Target, a bacterial flavin reductase: MKFEKIDPKSVAENSAKLIGSDWMLVCAGDRGGFNMMTASWGAFGFMWNMPAFFVFVRPSRYTYEFMESRDFFTVNILPESRRDALNICGSRSGRDCDKAAAAGLTPEFTENGVYFAEARLVFECRKAYSQMMEAGSFADKTLVEKWYAASDFHKMYVGVVERALAAK

Starting design, a 73-residue minibinder: MKSKKERIEELEKKAKKFAKKLIEAVEEKVKKKYPNAKVFIILGDGGLAYVFVNGKLVEQYYLRKGKLKKEKI

Here is the predicted structure of the unmutated complex.
């Protein structure tokens, strides 16, 4: 195994940088079929007395089907040298091509899901809560106008981190 | 009356068209601005196109009413 199991609380990186600058691949599925997408909005924090990841997926993304039908998802943080993979996974649809092959990503299959061998950090998350974002819930309505003019809101998924892996 | 599956397919088709238009507009702009640099354009959340020049995020753009707008970093 190329990974070491770590305590999710031991992740010292600023989560805004980790997500908003390093970005992540959000992956759901199993050996029978999986998909991933590049995501740059989200949160890593603490909820229900447990480490948790908040990820956001528009229903227009192919990954949405997998997020809806599976109990688990993974968050994969790639090294800076693999930003090319983030481009491919963010700009192409897995409905149209094998994104893992195109991006040079090697799926690692577990009992619950799929993560990528090229990641430097992996978070295996059990879906605990989800909610479609709604215009009526925005206190700042200018965010709706700017980011959701087509009423294409994200669905928020909150996953409890059951295992965290760091590349050796 | 459209099914849930058909509505999702329509949303995906619209998102692909939007993404193509955004990337093409950004490519045209950055080709002129950074003609001799390695430029990556990555599509991300919020309908933003992120422009990396020599590995660093330097600009980000979105479309509003068909026009390219720069988002402050």
């Amino acid at each position: 195994m190329k990974f070491e199991k770590i305590d999710p609380k031991s992740v010292a990186e600023n989560s805004a940088k980790l997500i908003g600058s390093d970005w992540m691949l959000v992956c759901a599925g199993d050996r029978g079929g999986f998909n991933m997408m590049t995501a740059s909005w989200g949160a890593f924090g603490f909820m229900w007395n447990m480490p948790a990841f908040f990820v956001f997926v528009r229903p227009s993304r192919y990954t949405y089907e997998f997020m809806e039908s599976r109990d688990f998802f993974t968050v994969n943080i790639l090294p800076e040298s693999r930003r090319d993979a983030l481009n491919i996974c963010g700009s192409r649809s897995g409905r149209d091509c094998d994104k893992a092959a195109a991006a040079g990503l090697t799926p690692e299959f577990t009992e619950n899901g799929v993560y990528f061998a090229e990641a430097r950090l992996v978070f295996e998350c059990r879906k605990a809560y989800s909610q479609m974002m709604e215009a009526g819930s925005f206190a700042d309505k200018t965010l709706v106008e700017k980011w959701y003019a087509a009423s294409d809101f994200h669905k928020m998924y909150v996953g409890v981190v059951e295992r965290a892996l760091a590349a050796k | 009356m459209k099914s849930k599956k058909e509505r999702i397919e329509e949303l995906e088709k619209k998102a692909k068209k939007f993404a193509k238009k955004l990337i093409e507009a950004v490519e045209e702009k950055v080709k002129k601005k950074y003609p001799n640099a390695k430029v990556f354009i990555i599509l991300g959340d919020g309908g933003l196109a992120y422009v990396f020049v020599n590995g660093k995020l330097v600009e980000q753009y979105y479309l509003r009413k068909g026009k390219l707008k720069k988002e402050k970093i």

The site lay mostly on target loops and neighboring helices. The binder's first helix faced a polar patch at target S60, S93, R95 and D96. A binder loop reached toward target S40 and W41, while nearby binder side chains rested on two target tryptophans, W23 and W147. All structures here were predicted, and the binding outcomes were computed from their interfaces rather than measured.

## Mutant 1: I8→R + F52→Y

Binder I8, in the first helix, only grazed target P59 and Y64; binder F52, in the second strand, lay against target W23 and R83. Predicted binding verdict: improved over the start, and both mutations were kept. R8 packed along target P59, Y64 and E65 and formed a salt bridge with E65, while the Y52 hydroxyl allowed a hydrogen bond to target R83. Either polar contact could have helped.

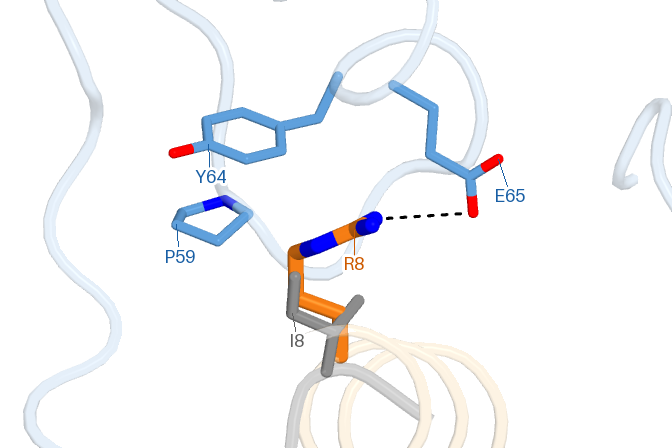
I8→R beside target P59, Y64 and E65, with the old side chain gray, the new one orange and target residues blue. Throughout, dashed lines are the polar contacts of just the one model drawn; some don't hold up in repeat predictions, and the text doesn't count them.

## Mutant 2: D45→R

Binder loop residue D45 hydrogen-bonded to target S40, H154 and the W41 backbone. The short version: likely much worse binding. No reliable pose emerged. A long, positive side chain probably fitted poorly so near target R58 and R61.

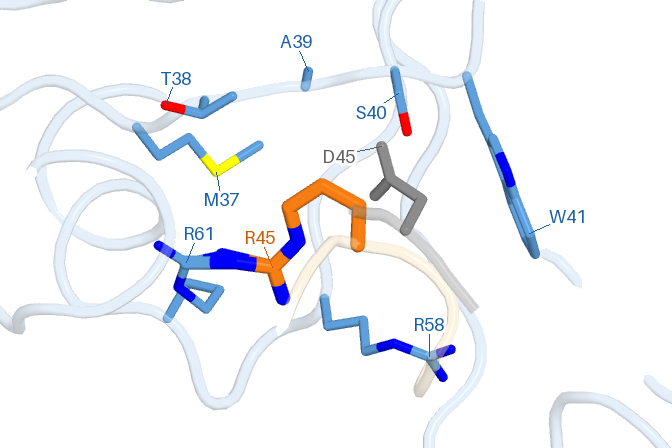
D45→R among target S40, W41, R58 and R61.

## Mutant 3: R8→E + L11→F

In the binder's first helix, R8 paired with target E65 and L11 touched target S60. Following these mutations, predicted binding was sharply reduced. The binder could not be placed with confidence. E8 may have repelled target E65, or F11 may have been too bulky.

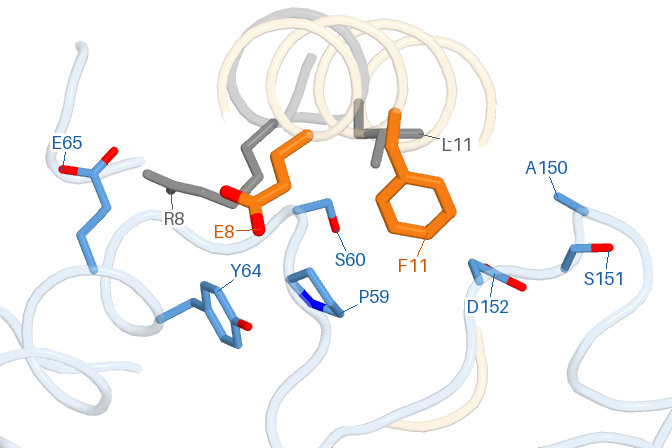
R8→E + L11→F near target P59, S60, Y64 and E65.

## Mutant 4: L11→A + F40→R

Binder L11 rested on target S60, and binder F40, in the first strand, covered target R83, D84 and N87. For this mutant, binding was expected to be far weaker than for the best design so far. Its pose was uncertain. Lost leucine packing and repulsion between R40 and target R83 were both plausible causes.

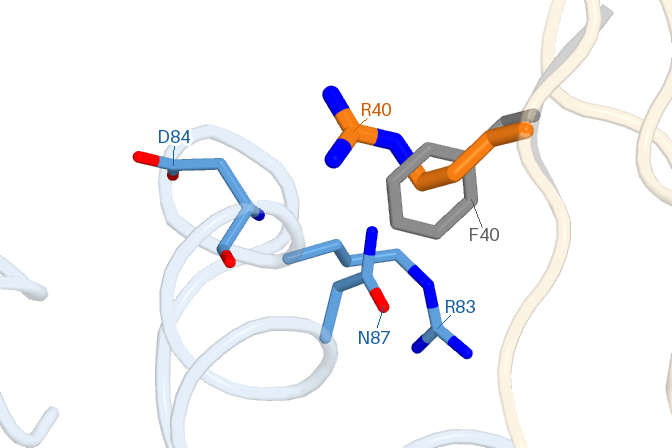
F40→R laid onto the earlier design's pose, beside target R83, D84 and N87.

## Mutant 5: A15→D + D45→E

Binder A15, in the first helix, brushed target S60, while binder D45 bonded to target S40, W41 and H154. Computed binding verdict: steady, and neither mutation was kept. D15 formed a salt bridge with target R61 but sat near the like charge of target D152. E45 traded the bonds to target S40 and W41 for a bridge to target R58, and binder R8 lost its bridge to target E65. Gains and losses apparently canceled.

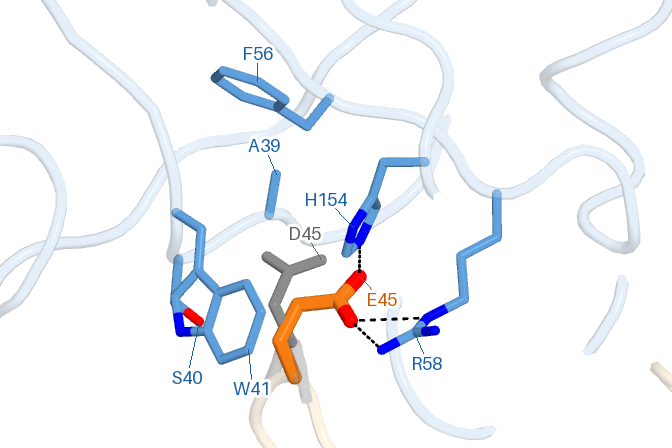
D45→E among target S40, W41, R58 and H154.

## Mutant 6: I42→K + G46→L

In the binder loop, I42 nestled against target W23, L86 and N87, and G46 lightly touched target W41, R58 and W147. In short, the prediction was much worse binding. There was no dependable pose to inspect. Lysine may have buried a charge against nonpolar surface, or leucine may have crowded a turn that needed glycine.

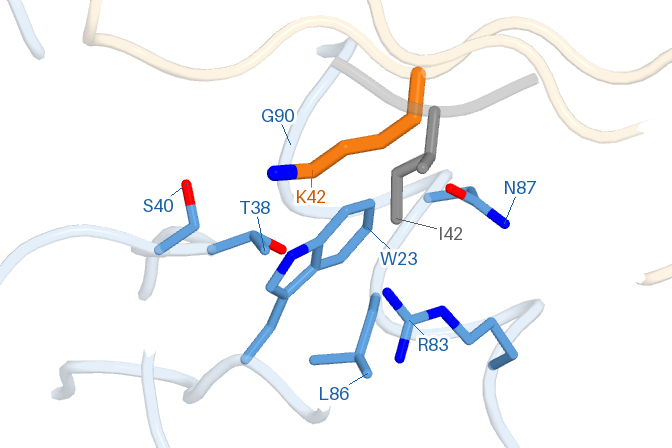
I42→K near target W23, L86 and N87.

## Mutant 7: Y50→W

Binder Y50, in the second strand, leaned on target W23. Following Y50→W, modeled binding was reduced. W50 still met target W23, and contacts shifted elsewhere, including loss of a salt bridge from binder E9 to target R95. The contacts did not clearly explain the decline.

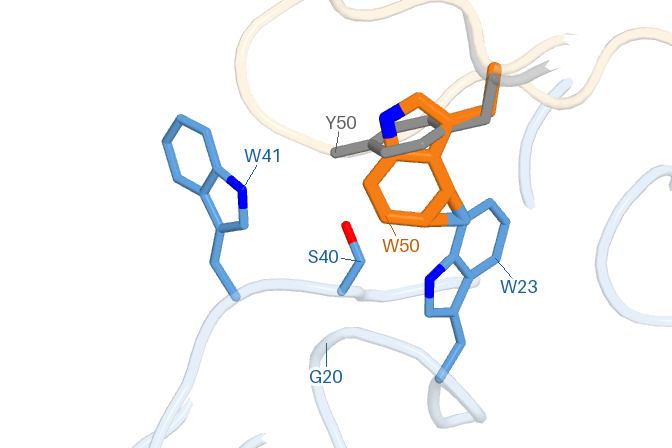
Y50→W beside target W23, S40 and W41.

## Mutant 8: I41→P

Binder I41, in the first strand, made only glancing contact with target N87. For I41→P, expected binding was far stronger than for the best design so far, and the mutation was carried forward. The pose shifted, and P41 settled against target S91 with a hydrogen bond between their backbones. Binder I42 gained packing with target G90, and binder L43 with target R61. Proline restricts the backbone and may have held the adjoining loop in a shape that suited this surface.

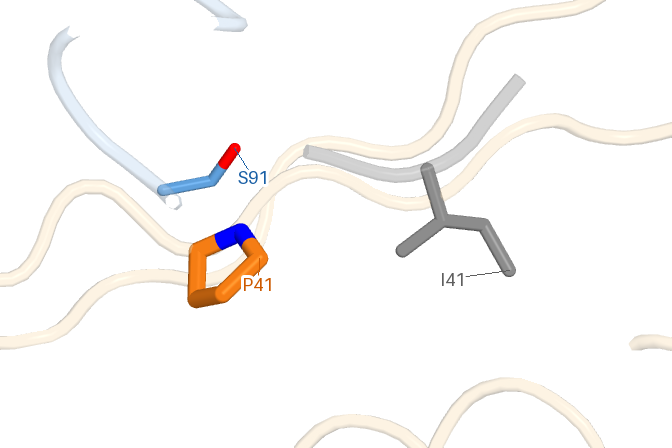
I41→P beside target S91, with the old binder laid onto the new pose.

## Mutant 9: L43→D + D45→S

Binder loop residue L43 lay against target R61 and S91 and shared a backbone hydrogen bond with target G90. Binder D45 contacted target A39, S40, W41 and R58. Predicted binding verdict: worsened. D43 formed a salt bridge with target R61 but gave up the packing and backbone bond, and S45 scarcely reached target R58. One new charge pair seemingly could not repay those losses.

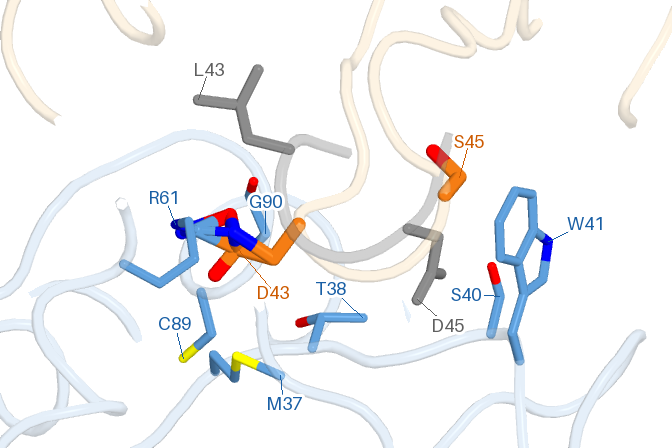
L43→D + D45→S near target S40, W41, R61 and G90.

## Mutant 10: R8→K + F40→L

Binder R8 bonded to the target P59 backbone and lay along target Y64 and E65; binder F40 now covered target N87 and S91. The short version: far worse binding was predicted. K8 kept the salt bridge to target E65 but lost target P59 and Y64, and L40 touched only target N87. Preserving charge and hydrophobicity was evidently insufficient, perhaps because the smaller side chains covered less surface.

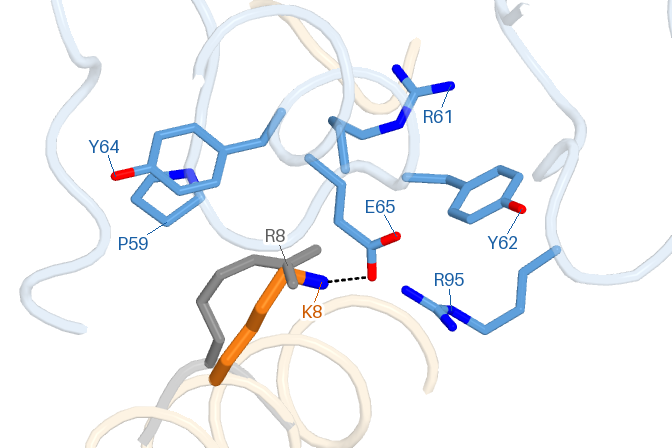
R8→K beside target P59, Y64, E65 and R95.

## Mutant 11: I42→M

Binder I42 sat against target W23 and G90. Following I42→M, computed binding was essentially unaltered, and isoleucine stayed. M42 contacted target W23 and T38, suggesting that another nonpolar side chain of similar size could do the same job.

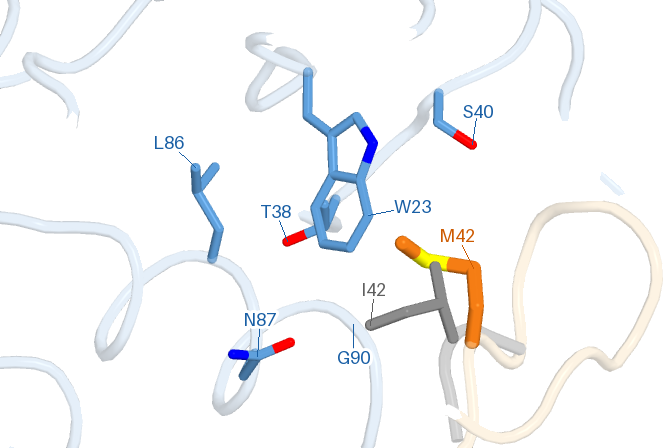
I42→M near target W23, T38 and G90.

## Mutant 12: R8→F + F40→Q

Binder R8 engaged target P59, Y64 and E65, and binder F40 spanned target N87 and S91. This mutant was expected to bind far more weakly than the best design so far. F8 retained the packing but had neither the hydrogen bond nor the salt bridge, and Q40 lost target S91. As in mutant 10, either position could have been responsible.

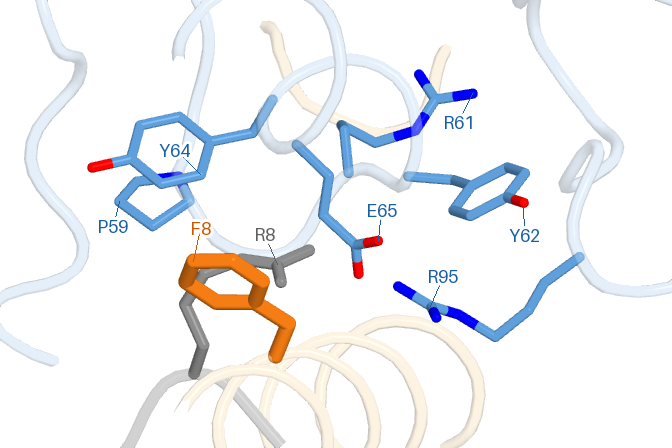
R8→F beside target P59, Y64 and E65.

## Mutant 13: K16→H

Binder K16, in the first helix, formed a salt bridge with target D96. Modeled binding verdict: worsened. H16 made no consistent target contact. Being shorter and mostly uncharged, histidine probably could not sustain the pairing.

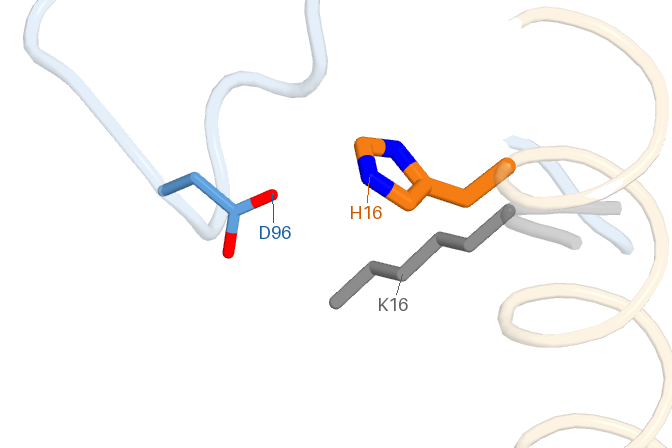
K16→H opposite target D96.

## Mutant 14: D45→L + R64→E

Binder D45 rested on target A39, S40 and W41 and hydrogen-bonded to target S40 and R58. Binder R64, in the third strand, paired with target E145. The short version: better predicted binding, and both mutations were kept. L45 packed against target A150 and D152, with its backbone bonding to target R58 and D152. Binder L43 gained target R92 and S93, and binder E9 bridged to target R95.

E64 faced a like charge in target E145, so the rearranged loop contacts seemed the likelier benefit, although neither mutation was tested alone.

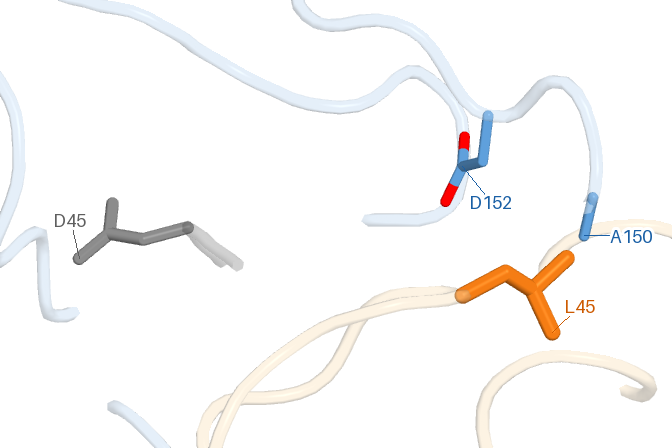
D45→L beside target A150 and D152, with the old binder laid onto the new pose.

## Mutant 15: E12→Q + L43→F

Binder E12, in the first helix, touched target S60 and formed a salt bridge with target R95. Binder L43 fitted against target R61, S91, R92 and S93. Following these mutations, predicted binding was greatly reduced. Q12 hydrogen-bonded to target S93 and R95, but the bridges from binder positions 9 and 12 both disappeared, and F43 missed target R92. Lost charge pairing, a poorly fitting ring or both may have been to blame.

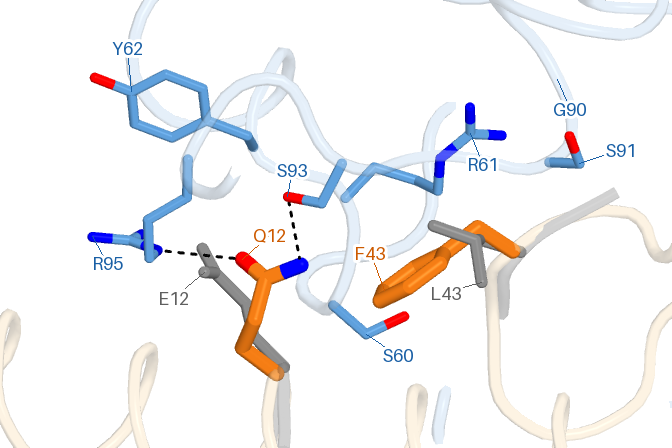
E12→Q + L43→F near target R61, S91, S93 and R95.

## Mutant 16: K16→N + E71→Y

Binder K16 paired with target D96, while binder E71, near the C-terminus, paired with target K146 and touched target W147. Here, expected binding was far weaker than for the best design so far. N16 and Y71 only skimmed the target. Removing two salt bridges at once was the likely cause.

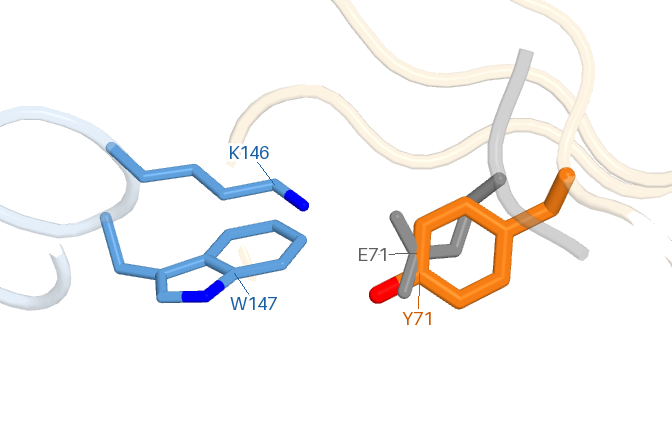
E71→Y beside target K146 and W147.

## Mutant 17: L43→A

Binder L43 lay between target R61 and the target stretch from G90 to S93. Predicted binding verdict: worsened substantially. A43 kept the backbone bond to target G90 and still touched target R61, but lost target S91, R92 and S93. This single mutation suggested that leucine's side-chain packing mattered beyond the backbone pairing.

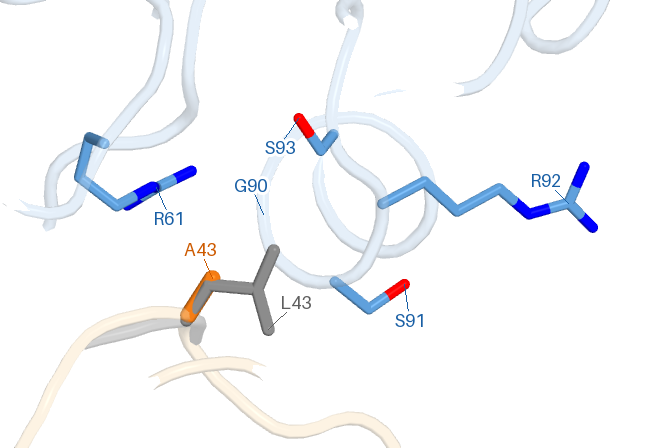
L43→A among target R61, G90, S91, R92 and S93.

## The best design and what the target favored

The best design overall carried I8→R + I41→P + D45→L + F52→Y + R64→E. It was predicted to bind far better than the start, with a confidently modeled interface.

Its sequence: MKSKKERREELEKKAKKFAKKLIEAVEEKVKKKYPNAKVFPILGLGGLAYVYVNGKLVEQYYLEKGKLKKEKI

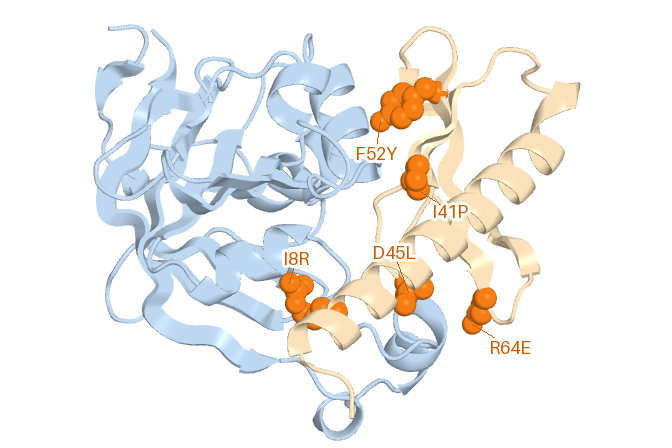
The whole final complex, with the target pale blue, the binder pale orange and side chains that differ from the start as orange spheres.

The predictions favored a closely fitted, nonpolar binder loop. Proline at binder position 41, against target S91, gave the one large gain traceable to a single mutation. Binder position 42 accepted isoleucine or methionine against target W23, and position 43 did best with leucine across target R61 and S91 to S93. Binder position 45 did not require an acid: leucine, introduced alongside E64, fitted against target A150 and D152.

Around that loop, the predictions favored complementary charges: binder R8 for target E65, binder E9 and E12 for target R95, binder K16 for target D96, and binder E71 for target K146. Aromatic side chains completed the interface, with binder F40 on target N87, binder Y50 on target W23, and binder Y52 bonding to target R83 and N87.

Single mutations argued against arginine at binder position 45, alanine at 43, histidine at 16 and tryptophan at 50. Replacing binder R8, L11, E12, F40, G46 or E71, or placing a charge at 42 or 43, also went with weaker predicted binding, but only in paired mutations, so their individual costs remained uncertain.